Target, a tellurite resistance methyltransferase TehB-like domain-containing protein from a Chloroflexota bacterium: MEKEIINNKDYWDKFYLDFQETQESDFARFCAEKISDLGDSIIIELGCGNGRDSLYFNSLNIPLFSFDLSEVAIDRLQKMRLKNSTFIVCDFNSVNSLSGKLNDVAQKRIKIFYSRFTMHCVNEDVENKLLNWLAENMSEDDYFFIESRTELDELFGKGVAFDGGFVTSHYRRFINQENFKNKVLKMGFKINYEKFSRGLAIKGNEDPKLMRFVLRR

Starting nanobody: QVQLVESGGGLVQAGGSLRLACIASGRTRSIYVMAWFRQAPGKEREFVAAIFWGSGKTYYGESVKGRFTISRDNAKNTVYLQMNRLKPEDTAVYFCAATDLFPESVTDPDEYNFWGQGTQVTVSS

Modelled complex:
Amino acid sequence: MEKEIINNKDYWDKFYLDFQETQESDFARFCAEKISDLGDSIIIELGCGNGRDSLYFNSLNIPLFSFDLSEVAIDRLQKMRLKNSTFIVCDFNSVNSLSGKLNDVAQKRIKIFYSRFTMHCVNEDVENKLLNWLAENMSEDDYFFIESRTELDELFGKGVAFDGGFVTSHYRRFINQENFKNKVLKMGFKINYEKFSRGLAIKGNEDPKLMRFVLRR
Amino acid sequence: QVQLVESGGGLVQAGGSLRLACIASGRTRSIYVMAWFRQAPGKEREFVAAIFWGSGKTYYGESVKGRFTISRDNAKNTVYLQMNRLKPEDTAVYFCAATDLFPESVTDPDEYNFWGQGTQVTVSS
Repeated sequence: MEKEIINNKDYWDKFYLDFQETQESDFARFCAEKISDLGDSIIIELGCGNGRDSLYFNSLNIPLFSFDLSEVAIDRLQKMRLKNSTFIVCDFNSVNSLSGKLNDVAQKRIKIFYSRFTMHCVNEDVENKLLNWLAENMSEDDYFFIESRTELDELFGKGVAFDGGFVTSHYRRFINQENFKNKVLKMGFKINYEKFSRGLAIKGNEDPKLMRFVLRR
Repeated sequence: QVQLVESGGGLVQAGGSLRLACIASGRTRSIYVMAWFRQAPGKEREFVAAIFWGSGKTYYGESVKGRFTISRDNAKNTVYLQMNRLKPEDTAVYFCAATDLFPESVTDPDEYNFWGQGTQVTVSS
């Protein structure tokens, strides 16, 4: 299998062509609620997809800096010409190249790093690169909001085992929530909030067991 | 990392007023909620009022609602508690508290990780 399969670019490009989810996630509402009680802040969206959460944050006039691997998704968002929002095509392997731009757009704002349903779409090496980048770019004032599928998901183990995950129509890696928690604590992150539960992202007949964390430095 | 110092306590007659102040120092940008709690001799610590540091949104305990007002001065890193129409049952040590976490309940003292030393308020009849 080629390395492109672990990023599932072809699958996600087709997915965003065929499916237009416009309503924000419960996690985006949770994030917006919590940050409304903070000072001046900017959301750094790690894997924005078709922008369902991005459009929500923009509608609240929250400054937004978003990136995604999908050129299709980013092109559509850029063509909307949203004020106070920046959308960039970026592979998580190249995230270090964004540090300068991040500093320019964030200025003195509290940085709210936001990752929904992106961590389980990459292998552990890419996850570790992103976490190291966060450790280097977060100050004590900043927050990292993450929601992801876990090993208790009903889809766990379905498909052909590959690269620490499973391949059906696309690659999925299912995160062990305790291992992730222990990893981020060892890296010097502090857990501000955690939840491990169903009922967080109901969609049709799907109700996956998710991990939700808010991390500080 | 965050230090809290209360002031403004004292003796006052019933029906009177006092204004408490709590000065925060250290890493004050990390504060999410500041609150006042009080403790009378032999009793558990009671929630009085809370204010969200960034938004200024406020929340009050039932026993003080309508009589006490919590406010903040961003420039001075200070939170105030204006206490009006004081009653003898308001007699207590008043503690300033803060948290840099997301509390599930602002009324639960276990949710706060920074505490001041306390200031005595005594209301005579």

The site on the target spans a helix bearing Lys34 and Asp37, loops bearing Leu38, Asp40, Glu140 and Asp141, and strands bearing Tyr143, Phe145, Asn192, Tyr193, Val214 and Arg216. Numbering is sequential along each chain, with no antibody scheme applied. Edited residues belong to the binder, and the partners they touch belong to the target. All structures and binding changes here come from a prediction model, and none is measured.

## Mutant 1

Q: Arg29 in CDR1 forms a salt bridge with Asp141, and Phe52 in CDR2 rests against Asp37. What do Arg29Lys and Phe52Leu do?

A: Predicted affinity is much lower. No reliable pose emerges, so contacts cannot explain the drop. Charge and hydrophobicity are preserved, which suggests that shape matters at one or both positions.

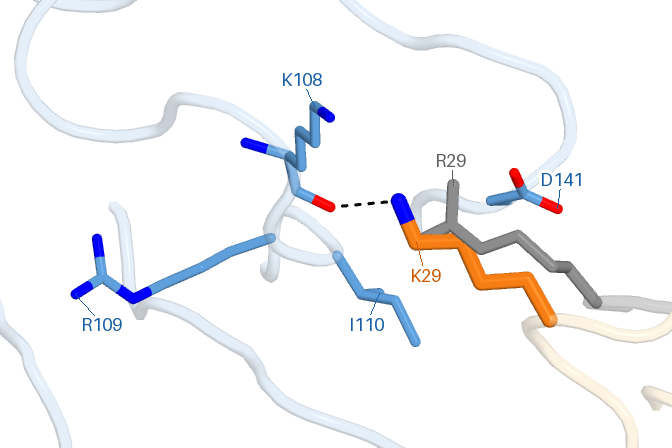
Arg29Lys near target Asp141, with the old side chain gray, the new one orange and target residues blue. Throughout, dashed lines are the polar contacts of just the one model drawn; a bond that most other predictions lack is treated as absent in the text.

## Mutant 2

Q: Tyr32 hydrogen-bonds to Asp37 and lies against it and Leu38, while Leu101 in CDR3 touches Asn192. How do Tyr32Phe and Leu101Met fare?

A: They are predicted to weaken binding greatly, leaving the pose uncertain. Losing tyrosine's hydroxyl may contribute, as may the more flexible methionine.

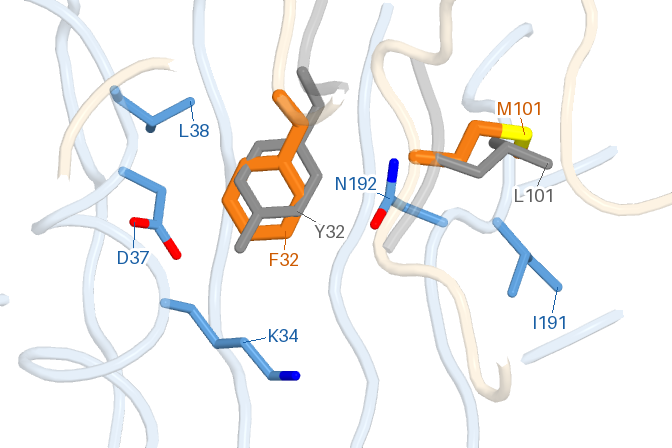
Tyr32Phe and Leu101Met with target Asp37, Leu38 and Asn192.

## Mutant 3

Q: What if Arg29Tyr and Phe52Lys replace the side chains meeting Asp141 and Asp37, respectively?

A: Predicted affinity is lower, and the model cannot place the binder with confidence. Tyrosine cannot form a salt bridge, and a lysine near Asp37 apparently fails to compensate.

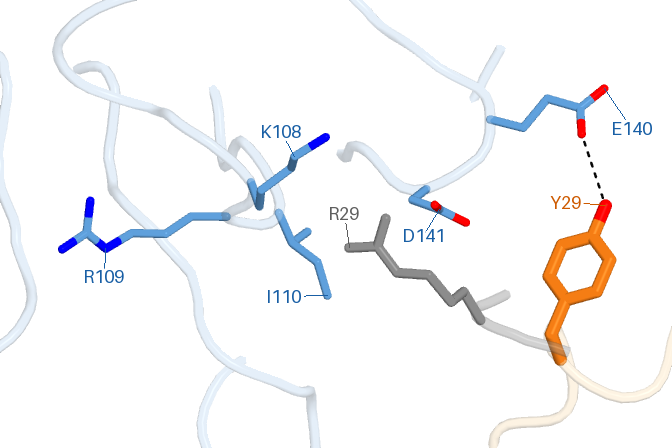
Arg29Tyr near target Glu140 and Asp141.

## Mutant 4

Q: Tyr32 contacts Asp37 and Leu38, and Asp100 has backbone-mediated hydrogen bonds with Asn192 and Arg216. What follows from Tyr32Lys and Asp100Glu?

A: Predicted affinity is far lower, with no dependable pose. Asp100Glu keeps its charge, so removing the aromatic ring at 32 is the more drastic change and the likelier cause.

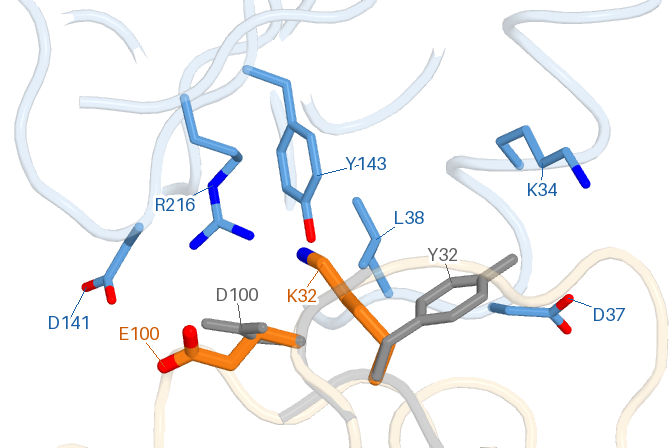
Tyr32Lys and Asp100Glu, overlaid on the earlier pose, with target Asp37, Leu38 and Arg216.

## Mutant 5

Q: Arg27 makes a salt bridge with Glu140, and Leu101 leans on Asn192. What comes of Arg27Ile and Leu101Asp?

A: The pair is predicted to weaken binding sharply, and the pose is unresolved. One edit removes a charge partner and the other puts an acid in a packing position; either could be costly.

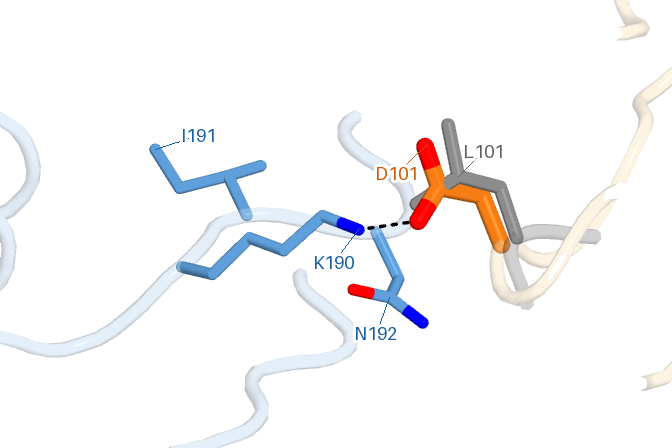
Leu101Asp beside target Lys190, Ile191 and Asn192.

## Mutant 6

Q: Phe52 touches Asp37, while Phe102 nestles among Lys34, Tyr143, Phe145, Asn192, Tyr193 and Val214. What happens with Phe52Tyr and Phe102Val?

A: Predicted affinity is much lower, and no convincing complex forms in the model. Valine is probably too small for this largely aromatic pocket, though the edit at 52 may share the blame.

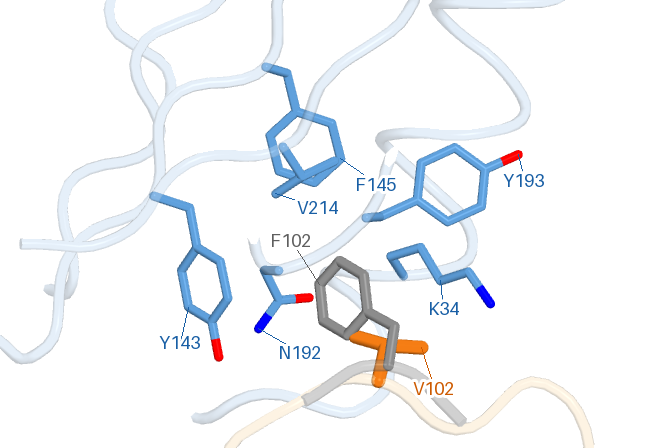
Phe102Val, overlaid on the earlier pose, among target Tyr143, Phe145, Tyr193 and Val214.

## Mutant 7

Q: Arg29 pairs with Asp141, and Ser55 hydrogen-bonds to Asp37. How does the binder take Arg29Lys with Ser55Asn?

A: These edits are predicted to weaken binding, and the placement is unreliable. Lysine may not reproduce arginine's reach and forked hydrogen bonding, but its effect cannot be separated from the asparagine's.

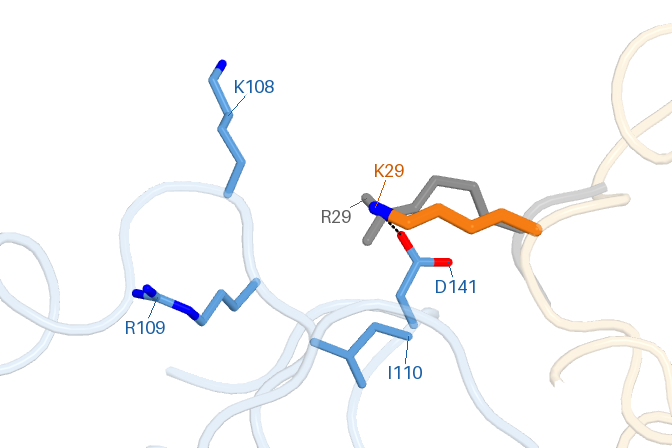
Arg29Lys near target Asp141.

## Mutant 8

Q: Gly54 shares a backbone-to-backbone hydrogen bond with Asp37, and Phe102 occupies the aromatic pocket. What about Gly54Tyr and Phe102Leu?

A: Predicted affinity is far lower, without a trustworthy pose. Tyrosine may be too bulky so close to the helix, and leucine lacks the flat ring that fitted the pocket.

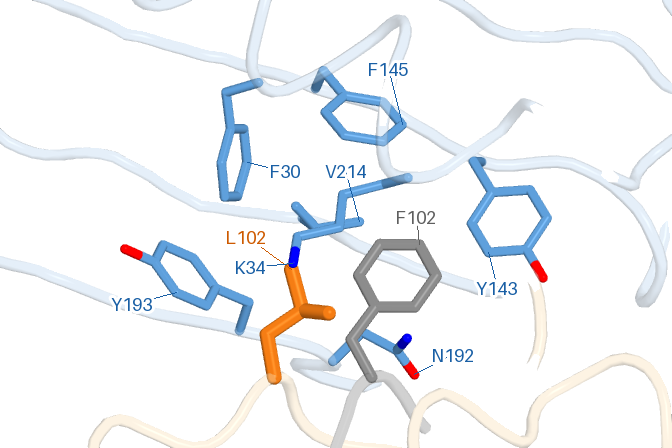
Phe102Leu among target Lys34, Tyr143, Phe145 and Tyr193.

## Mutant 9

Q: Arg27His alters the partner of Glu140, and Phe102Glu alters the residue against Tyr143 and Phe145. What is the result?

A: Together they are predicted to weaken binding severely. The pose is uncertain, but burying a carboxylate among aromatic rings is probably expensive, and a mostly neutral histidine is a poor salt-bridge partner.

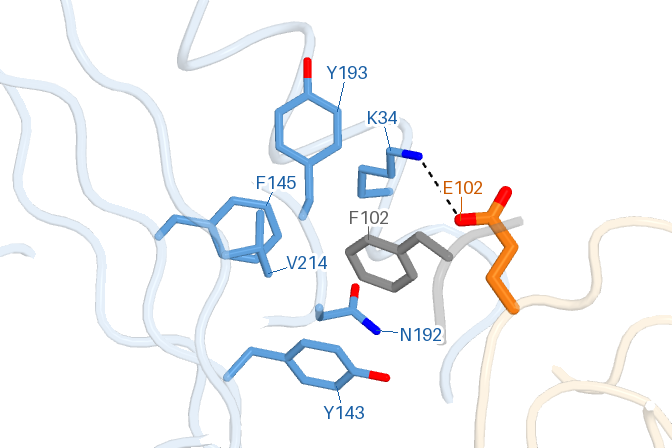
Phe102Glu among target Tyr143, Phe145, Tyr193 and Val214.

## Mutant 10

Q: Gly54 bonds to the backbone of Asp37, and Asp100 to Asn192 and Arg216. Where do Gly54Ala and Asp100Glu lead?

A: Predicted affinity is higher, and this becomes the running best. Ala54 trades the backbone bond for contact with Leu38, and Glu100 keeps only the bond to Asn192. The binder's Tyr32 loses its hydrogen bond to Asp37, but its Pro103 and Glu104 gain bonds to Lys34 and Tyr193. A methyl group against leucine and a better-seated CDR3 could both help. Glu100 is evidently tolerated here, which points further toward Tyr32Lys as the trouble in mutant 4.

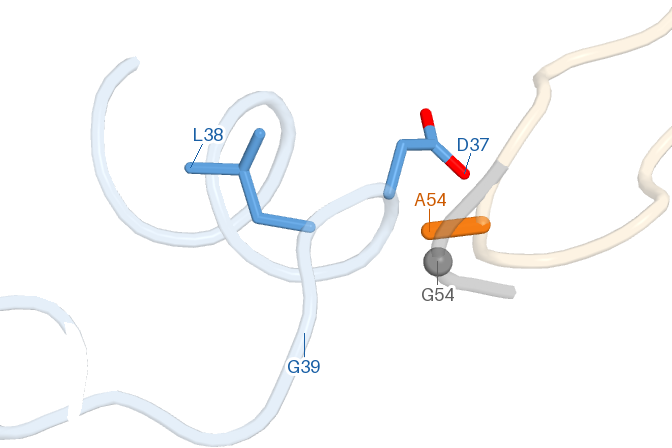
Gly54Ala beside target Asp37, Leu38 and Gly39.

## Mutant 11

Q: In the new running best, Ser55 hydrogen-bonds to Asp37 and Lys57 forms a salt bridge with it. What do Ser55Arg and Lys57Arg bring?

A: They are predicted to strengthen binding, and both are carried forward. Arg55 lies along Asp37 and Leu38 and bonds to the backbone of Ser36 and Leu38. Arg57 keeps the salt bridge, while the binder's Arg29 loses one with Glu140. Arginine plausibly suits this acidic helix end, where backbone carbonyls can accept its hydrogen bonds.

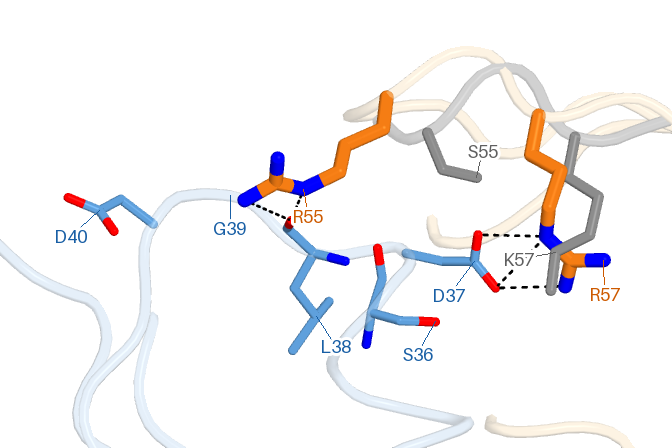
Ser55Arg and Lys57Arg with target Ser36, Asp37, Leu38 and Asp40.

## Mutant 12

Q: Tyr32 now bonds to the backbone of Lys34 and touches Asp37 and Leu38, while Arg55 holds the helix end. What do Tyr32Arg and Arg55Glu do?

A: Predicted affinity is much lower, and the model finds no secure pose. Glu55 would probably be repelled by Asp37 and Asp40, and the ring at 32 is gone too.

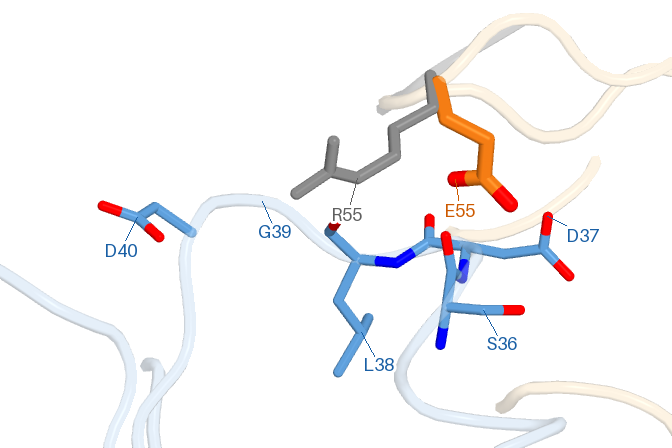
Arg55Glu, overlaid on the earlier pose, near target Asp37, Leu38 and Asp40.

## Mutant 13

Q: Phe52 rests on Asp37, and Glu100 has a backbone-mediated bond with Asn192. How do Phe52Tyr and Glu100Tyr compare with the running best?

A: They are predicted to weaken binding, although both tyrosines keep those contacts. The binder's Arg27 and Ser30 gain contacts with Glu140 and Arg216, but its Phe102 and Glu104 stop packing on Tyr193, and its Pro103 loses the bond to Lys34. CDR3 seems to shift, at a cost that CDR1 does not repay.

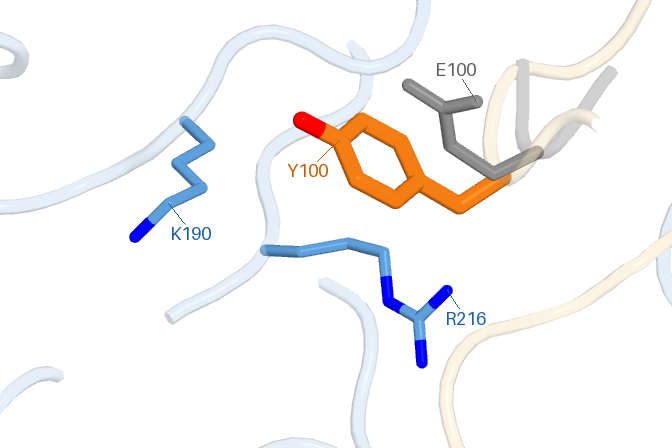
Glu100Tyr near target Lys190 and Arg216.

## Mutant 14

Q: Tyr32 meets Lys34, Asp37 and Leu38, and Leu101 meets Asn192. What is the effect of Tyr32Arg with Leu101Ile?

A: Predicted affinity is far lower, with the pose in doubt. Every mutant lacking Tyr32 fares this way, suggesting that both ring and hydroxyl matter, though isoleucine's different branching may also hurt.

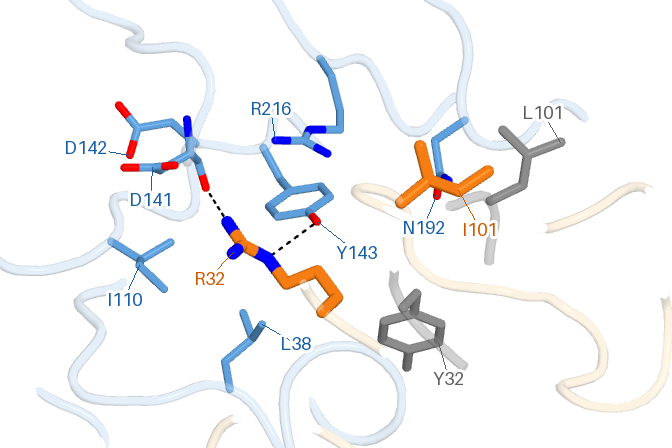
Tyr32Arg and Leu101Ile with target Leu38, Asp141, Tyr143 and Asn192.

## Mutant 15

Q: Ser30 only grazes Arg216, and Ala54 sits against Leu38. What happens with Ser30Arg and Ala54Thr?

A: Predicted affinity is higher, and both edits are kept. Arg30 lies against Arg216 and bonds to the backbone of Arg217, while Thr54 stays on Leu38. The binder's Arg27 loses both its salt bridge with Glu140 and its unfavorable closeness to Lys190. Arg30 is itself near the positive Lys190 and Arg216, so packing and hydrogen bonding may outweigh repulsion, or the threonine may supply the gain.

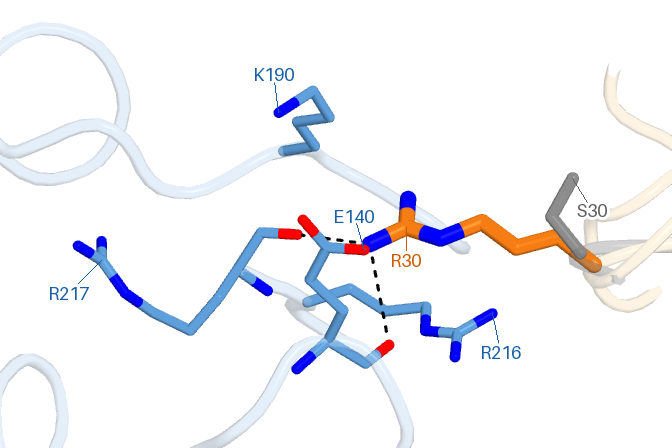
Ser30Arg with target Glu140, Lys190, Arg216 and Arg217.

## The resulting design

Mutant 15 is the overall best, with a confidently modelled interface and much higher predicted affinity than the start. It carries Ser30Arg, Gly54Thr, Ser55Arg, Lys57Arg and Asp100Glu.

Final sequence: QVQLVESGGGLVQAGGSLRLACIASGRTRRIYVMAWFRQAPGKEREFVAAIFWTRGRTYYGESVKGRFTISRDNAKNTVYLQMNRLKPEDTAVYFCAATELFPESVTDPDEYNFWGQGTQVTVSS

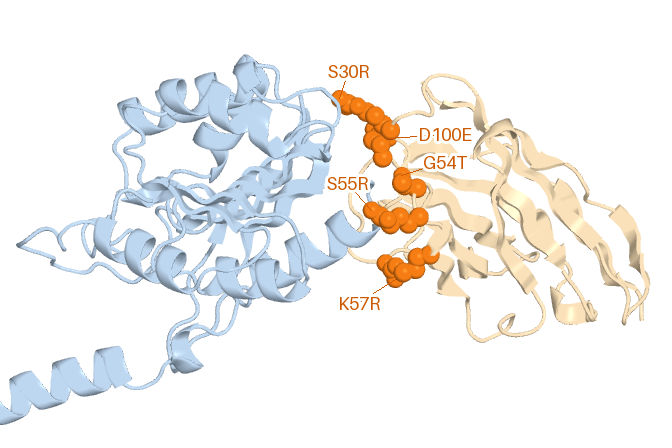
The final complex, with the target pale blue, the binder pale orange and side chains that differ from the start as orange spheres.

## What this target wants

Edits always came in pairs, so preferences at single positions are inferences. The predictions favor keeping the binder's Phe102 in the pocket lined by the target's Tyr143, Phe145, Tyr193 and Val214. Around it, they favor Leu101 and an acidic residue at 100 beside target Asn192, with Glu104 reaching target Tyr193 and Lys195.

Along the target's helix, they favor the binder's Tyr32 and Phe52, plus a small side chain at 54 against target Leu38. Arginines suit the acidic patches: in the final model, binder positions 55 and 57 pair with target Asp40 and Asp37, and position 29 with Glu140 and Asp141. The binder's Arg30 adds packing and a backbone hydrogen bond despite its positive neighbors.

The predictions argue against smaller or charged residues at binder position 102, replacing Tyr32 or Arg29, a large ring at 54, and an acid at 55. Even conservative swaps at 29, 32 and 101 appear only in mutants with lower predicted affinity.